# Fitting a nanobody to a Rhodobacterales globin

A protein surface that mixes greasy and charged side chains poses a chemical problem: a binder must cover the nonpolar patches without cutting polar groups off from water and leaving them unpaired. The target here, a globin domain-containing protein from Rhodobacterales, presents such a surface across several helices and their connecting loops. All structures and outcomes below are computed rather than measured, so each verdict on binding is a prediction drawn from a modeled interface.

Target sequence: MPLEPQQIDLIRESFDVLKKNPNRRSVEFYQAFFARAPEVKGMFREDLEGQGMRFLTTLSLIVGHLDRPEAIDSRLEELGHTHRAMGVTPEQFGPMGEALIEVLENALGEGFTAEARKAWEAGFAEISQFVIAKGGIGAD

Starting nanobody: QLQLVESGGGLVQAGGSLRLSCTASGSAFSMGWFRQGPGKEREFVAVIRWFDGKTYYVDSVKGRFTISRDNAKNTLYLQMNSLKSEDTAVYYCAALPFLGADELYWGKGTRVTVSS

Computed backbone of the complex, before any changes:
Amino acid sequence: MPLEPQQIDLIRESFDVLKKNPNRRSVEFYQAFFARAPEVKGMFREDLEGQGMRFLTTLSLIVGHLDRPEAIDSRLEELGHTHRAMGVTPEQFGPMGEALIEVLENALGEGFTAEARKAWEAGFAEISQFVIAKGGIGAD
Amino acid sequence: QLQLVESGGGLVQAGGSLRLSCTASGSAFSMGWFRQGPGKEREFVAVIRWFDGKTYYVDSVKGRFTISRDNAKNTLYLQMNSLKSEDTAVYYCAALPFLGADELYWGKGTRVTVSS
């Protein structure tokens, strides 16, 4: 299920739209995430903007390497180990992906095509599966 | 930035008990304790997921250490019983601020010394 070059282009083009308003989109992302995983809502109080900018920076790194994902394999594996150590489970990645899709839909409107949506869903699934597998998340 | 302040470290005789506290400036997806003994790498001790309270421990402390939390005060606790000399370390509070965060937030640490 590797991403095709057209899918990578669609992801990068739609991500560029998010980068035009990064503070707003960061807040929107966490609000969408809270709606899907309300049990974590109390985690994000006063620094949504700062935490969101760090999330967007990490996402930008990943998006920039979609055509050479092996270049960031060790960083994604370490992120996985960190998350395993902190008790994350595989089930917690789905709501995150759904929240990202919602922000893209809101930012692009009708410009967020079915093809772009499929590209983002495939990309998120691939990255999250790698992080889960290589980090050993849920193995305990 | 999420800030973490540990307290409760000190000198204790083997077999004794201590309770560590860590106050966070806000909530986190999960919080936990790590420790670094003399000449050793920092190692995982215990973690609690903030939203459902599920806990995990390194094998060497199971049955002796208990991690707990007070959500209203954003405070994490580590009750350490039956302390052994090998528990001597600087104990660090750590937080995963959100799912997917690229790094943990760390406190400055609190020293625990277990004397024989």
């Amino acid at each position: 299920m590797p991403l095709e070059p057209q899918q990578i282009d669609l992801i990068r083009e739609s991500f560029d739209v998010l980068k035009k308003n990064p503070n707003r989109r960061s807040v929107e992302f966490y609000q969408a995430f809270f709606a899907r995983a309300p049990e974590v809502k109390g985690m994000f109080r006063e620094d949504l903007e700062g935490q969101g900018m760090r999330f967007l920076t990490t996402l930008s790194l990943i998006v920039g390497h979609l055509d050479r994902p092996e270049a960031i394999d060790s960083r994604l594996e370490e992120l996985g180990h960190t998350h395993r150590a902190m008790g994350v489970t595989p089930e917690q990645f789905g709501p995150m992906g759904e929240a990202l899709i919602e922000v893209l839909e809101n930012a692009l409107g009708e410009g967020f095509t079915a093809e772009a949506r499929k590209a983002w869903e495939a990309g998120f699934a691939e990255i999250s599966q790698f992080v889960i597998a290589k980090g050993g998340i849920g193995a305990d | 930035q999420l800030q973490l302040v540990e307290s409760g470290g000190g000198l204790v005789q083997a077999g004794g008990s201590l309770r560590l506290s860590c106050t966070a400036s806000g909530s986190a997806f999960s919080m936990g304790w790590f420790r670094q003994g003399p000449g050793k790498e920092r190692e995982f001790v215990a973690v609690i997921r903030w939203f459902d309270g599920k806990t995990y421990y390194v094998d060497s402390v199971k049955g002796r250490f208990t991690i707990s939390r007070d959500n209203a005060k954003n405070t994490l606790y580590l009750q350490m019983n039956s302390l052994k000399s090998e528990d001597t370390a600087v104990y660090y509070c750590a937080a995963l601020p959100f799912l997917g965060a690229d790094e943990l937030y760390w406190g400055k640490g609190t020293r625990v010394t277990v004397s024989s």

Residues are numbered sequentially along each chain, not by an antibody scheme, and every mutation is in the binder.

## 1. F29->L

Binder F29 rests against target M43, V88 and Q92. What does the smaller, aliphatic side chain of F29->L do?

It is expected to reduce affinity, so the start remains the running best. No reliable pose emerges, but leucine may fill this space less well than a flat ring.

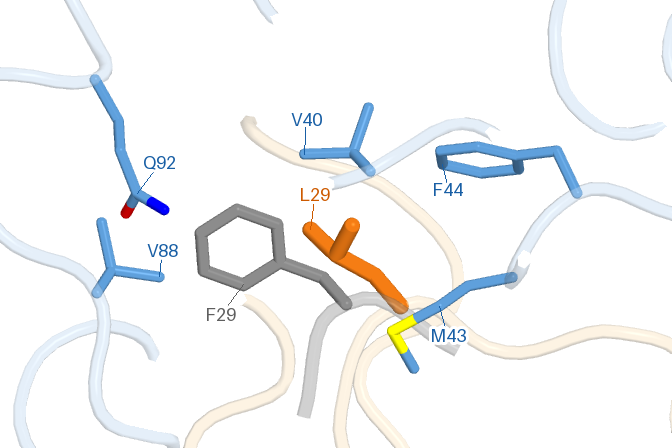
F29->L near target V40, M43, V88 and Q92, with the old side chain gray, the new one orange and target residues blue. These views use one predicted model apiece and draw its polar contacts as dashes; a bond that most other predictions lack is treated as absent in the text.

## 2. F98->A

Binder F98 contacts target Y30, F44, Q51 and F55. How does F98->A fare in this largely aromatic setting?

The design is expected to be a stronger binder and becomes the running best. A98 keeps all those partners except F55. Binder G100 and E103 gain backbone hydrogen bonds to target T58 and R54, respectively, while salt bridges from binder D102 to target R75 and binder E103 to target R54 disappear. Removing the ring may let the loop settle more comfortably.

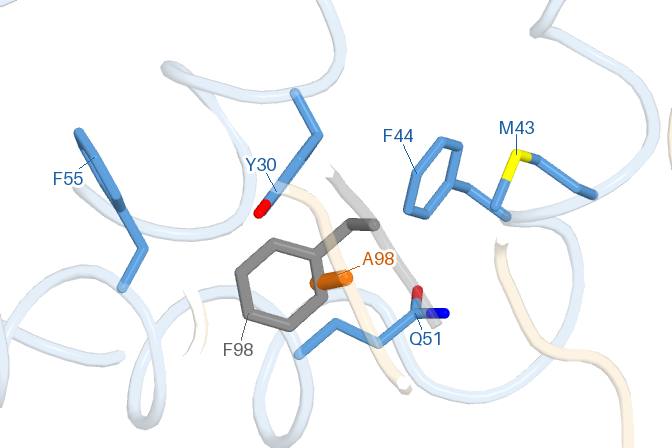
F98->A among target Y30, F44, Q51 and F55.

## 3. D102->W

Binder D102 forms a salt bridge with target R54, touches T57 and hydrogen-bonds through its backbone to T58. What comes of trading charge for bulk with D102->W?

The trade is predicted to destabilize the complex and is dropped. W102 lies against target T58, L61, R75, L76 and L79, but this packing apparently cannot repay the lost salt bridge and hydrogen bonding.

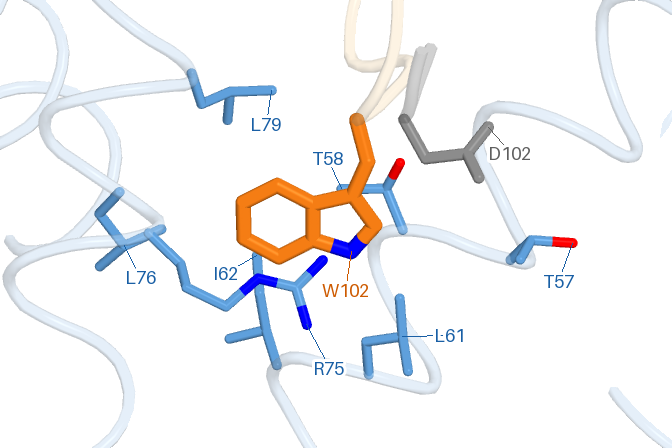
D102->W beside target T57, T58, L61, R75, L76 and L79.

## 4. A101->D

Binder A101 only grazes target R54, F55, T58, L79 and H83. How does the site respond to the acid introduced by A101->D?

The mutation is predicted to be severely damaging and is discarded. The binder cannot be placed with confidence. Despite the nearby arginine, the space may be too tight or too dry for a carboxylate.

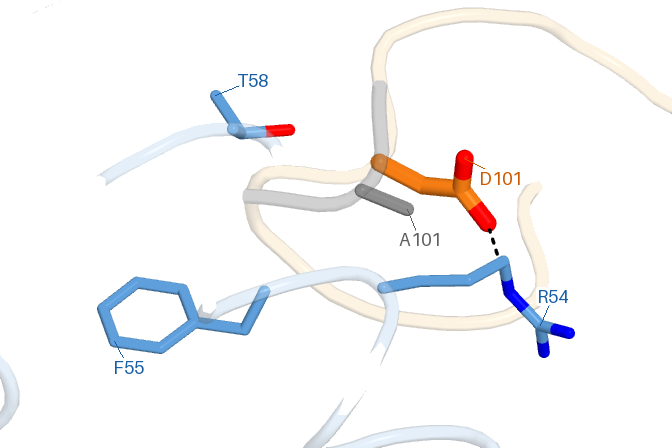
A101->D near target R54, F55 and T58.

## 5. V47->I

Binder V47 leans on target M86. What difference does the extra carbon of V47->I make?

A weaker binder is expected, so valine stays. I47 still meets M86, but binder S27, F44 and Y56 lose contact with target M43, A85 and G87, respectively. The added bulk may nudge the surfaces apart.

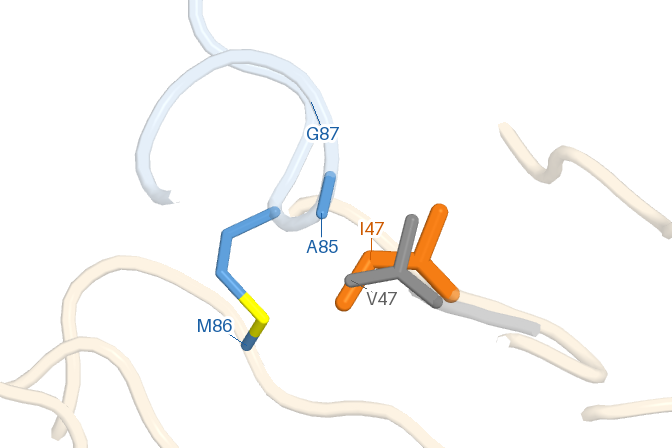
V47->I beside target A85, M86 and G87.

## 6. A98->G

Binder A98 touches target Y30, F44 and Q51. What happens when A98->G removes its methyl group?

The mutation is predicted to be tolerated, with about the same affinity, and the running best keeps alanine. G98 merely brushes target Y30, F44 and H83, and binder E103 and Y105 lose hydrogen bonds to target R54. The methyl's packing seems to contribute little.

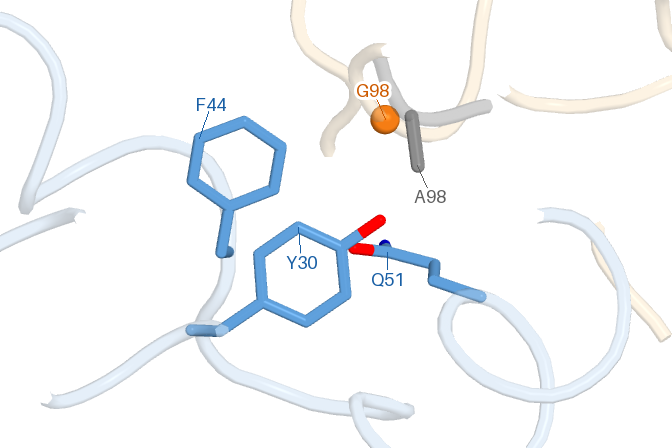
A98->G near target Y30, F44 and Q51.

## 7. S30->Y

Binder S30 sits against target M86 and hydrogen-bonds to its backbone. What follows when S30->Y puts the hydroxyl on an aromatic ring?

This is expected to reduce affinity sharply, and serine is retained. There is no dependable pose to inspect, but tyrosine probably overshoots the backbone partner and crowds the site.

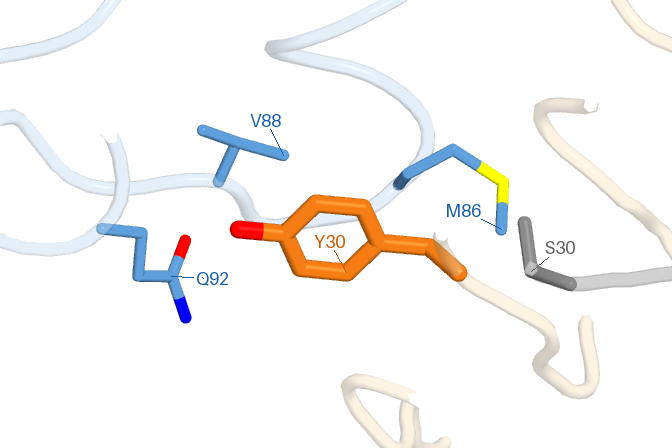
S30->Y beside target M86, V88 and Q92.

## 8. L96->Q

Binder L96 nestles against target H83 and M86. How does the polar amide of L96->Q compare?

The design is expected to be a much weaker binder and is set aside. Its placement is uncertain; plausibly, burying the amide costs hydration without supplying good hydrogen bonds.

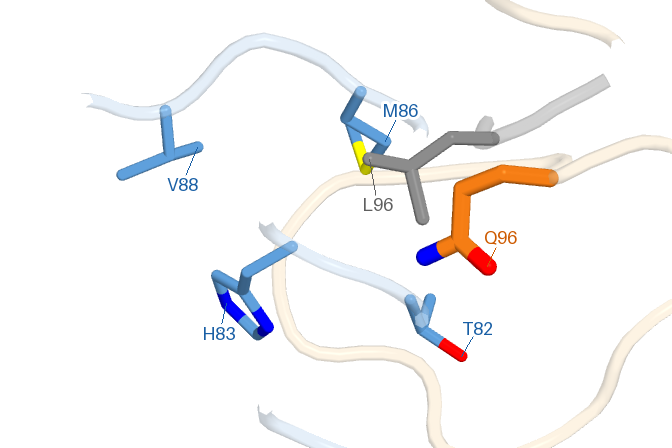
L96->Q near target T82, H83, M86 and V88.

## 9. A98->T and L99->V

Binder A98 contacts target Y30, F44 and Q51. Binder L99 meets target F33, V88, Q92 and M96, and its backbone hydrogen-bonds to Y30. What do A98->T and L99->V do together?

They are predicted to stabilize the complex, and both enter the running best. T98 touches and hydrogen-bonds to target Y30, while V99 keeps V88, Q92 and M96. The new hydroxyl, the more compact valine or both could be responsible; this design cannot separate them.

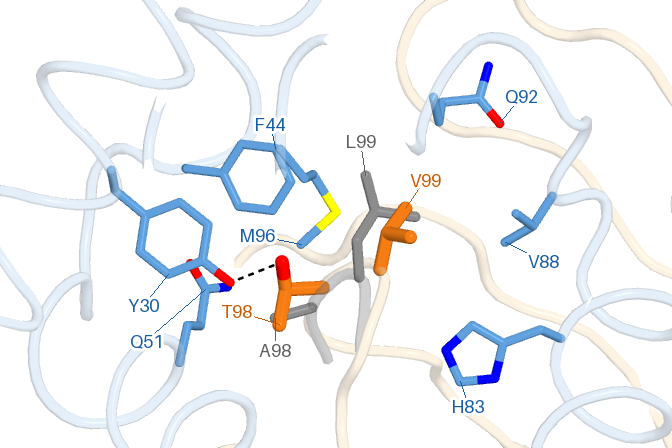
A98->T and L99->V among target Y30, F44, Q51, V88, Q92 and M96.

## 10. L96->H

With binder L96 lying against target H83 and M86, what is the effect of introducing a ring through L96->H?

It is predicted to destabilize the complex greatly, so leucine remains. No trustworthy arrangement is found. Together with the glutamine result, this suggests that the position needs a nonpolar side chain.

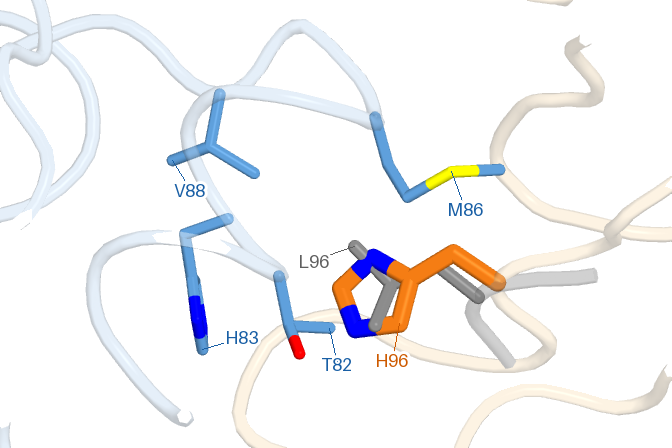
L96->H near target T82, H83, M86 and V88.

## 11. V99->Y and G100->H

Binder V99 contacts target V88, Q92 and M96, while the backbone of binder G100 hydrogen-bonds to target T58 and H83. How do V99->Y and G100->H affect the fit?

A far weaker binder is expected, and neither mutation is kept. The pose is unresolved. Two rings may overfill the space around the loop, though either alone could be at fault.

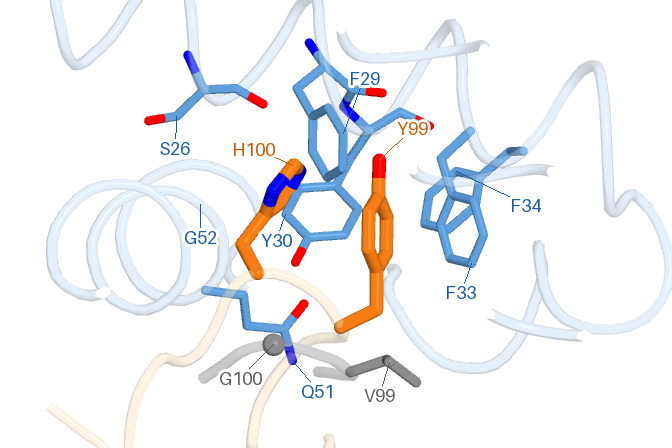
V99->Y and G100->H laid onto the earlier design's pose, near target S26, F29, Y30, F33, F34 and Q51.

## 12. T98->K and D102->E

Binder T98 hydrogen-bonds to target Y30, and binder D102 engages target R54, T57 and T58. What results from the longer side chains of T98->K and D102->E?

The pair is predicted to be highly damaging, leaving the running best unchanged. No convincing complex forms in the model. Lysine may bury a charge among aromatics, or glutamate may misalign the salt bridge.

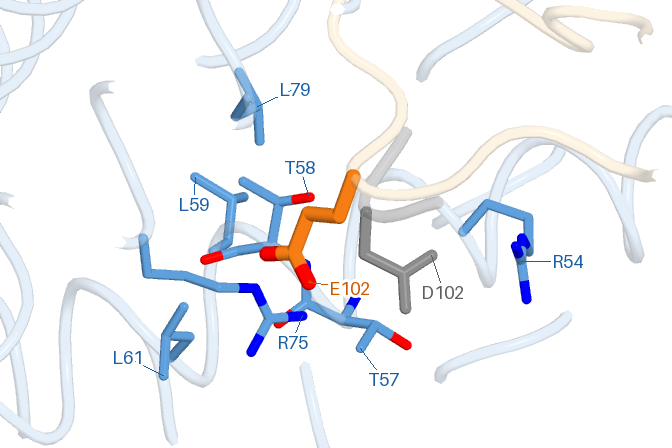
D102->E laid onto the earlier design's pose, near target R54, T57, T58 and R75.

## 13. F51->G

Binder F51 lies across target E39, V40 and M43. What happens when F51->G deletes the side chain?

The deletion is expected to enhance affinity and is carried forward. G51 only skims target E39, K41 and G42. Binder Y105 regains a hydrogen bond to target R54, while binder F29 loses contact with target Q92. Perhaps the ring hinders seating elsewhere, or glycine relaxes the loop.

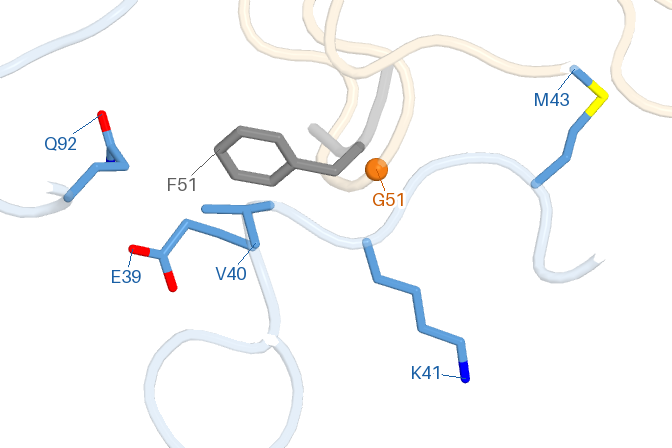
F51->G beside target E39, V40, K41 and M43.

## 14. A101->G

Binder A101 makes only glancing contact with target R54, F55, T58, L79 and H83. Does A101->G matter?

It is expected to reduce affinity greatly, so alanine stays. G101 remains in faint contact with all but F55. Binder D102 loses its salt bridge to target R54, and binder S27 and P97 release target Q51, although S27 gains a bond to target M43 and binder T98 reaches Q51. Alanine may hold the loop in shape while fitting where aspartate cannot.

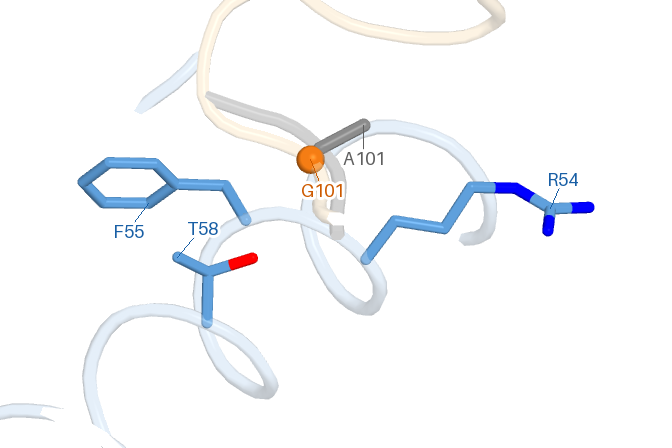
A101->G near target R54, F55 and T58.

## 15. V99->L

Binder V99 now sits among target F33, V88, Q92 and M96. How does restoring leucine with V99->L compare?

It is predicted to destabilize the complex, and valine is retained. L99 has the same partners, so local contacts do not explain the result, though binder S27 loses a backbone hydrogen bond to target Q51. This single mutation suggests that valine contributes to the gain in design 9.

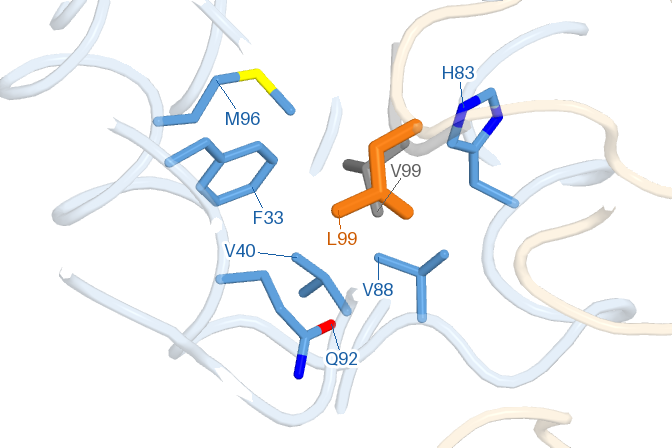
V99->L among target F33, V88, Q92 and M96.

## 16. S30->D and D52->S

Binder S30 hydrogen-bonds to the backbone of target M86, and binder D52 touches target E39. What comes of relocating a negative charge with S30->D and D52->S?

The design is expected to be a much weaker binder and is not adopted. It has no well-defined pose. Aspartate may be unable to replace serine as a hydrogen-bond donor, but neither mutation is tested alone.

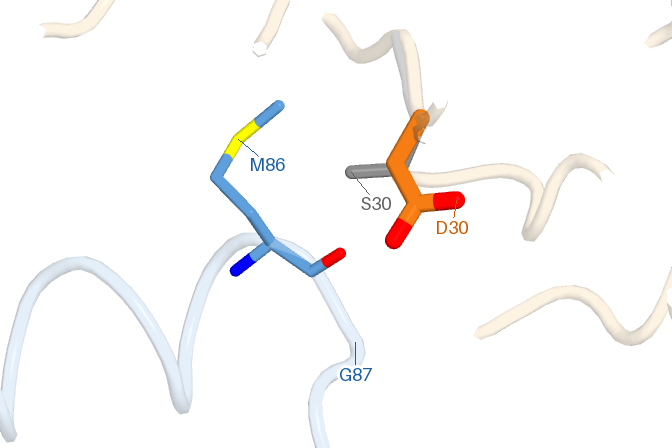
S30->D laid onto the earlier design's pose, beside target M86 and G87.

## What this target wants

The overall best is design 13, which carries F51->G, F98->T and L99->V relative to the start. It is expected to be a far stronger binder, and its interface is modeled with confidence.

Final nanobody: QLQLVESGGGLVQAGGSLRLSCTASGSAFSMGWFRQGPGKEREFVAVIRWGDGKTYYVDSVKGRFTISRDNAKNTLYLQMNSLKSEDTAVYYCAALPTVGADELYWGKGTRVTVSS

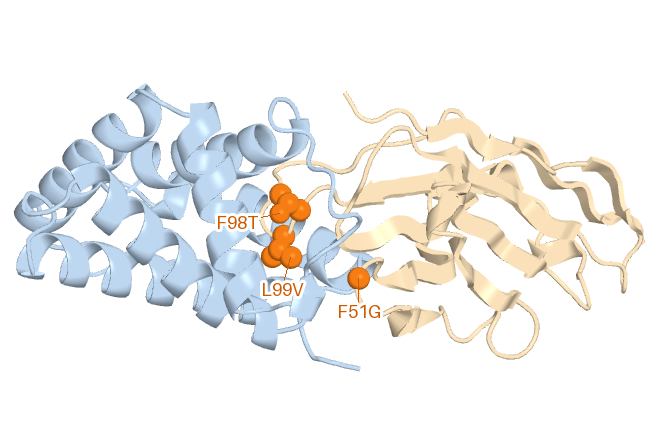
The final complex, with the target pale blue, the binder pale orange and the side chains that differ from the start as orange spheres.

Target M86 is a hub, surrounded by binder S30, F34, V47, L96 and L104. Here the predictions favor a small hydrogen-bond donor at binder position 30, valine at 47 and nonpolar leucine at 96, with an aromatic ring nearby at 29.

Along the binder's long loop, they favor compact valine at 99 against target F33, V88, Q92 and M96. They also favor keeping glycine at 100 with its backbone bonds to target T58 and H83, alanine at 101, and aspartate at 102 paired with target R54. Small residues are preferred to phenylalanine at binder positions 51 and 98.

The predictions argue against extra bulk or polar replacements around target M86, a charge or a missing methyl at binder position 101, and exchanging the salt bridge at binder position 102 for a large hydrophobic ring.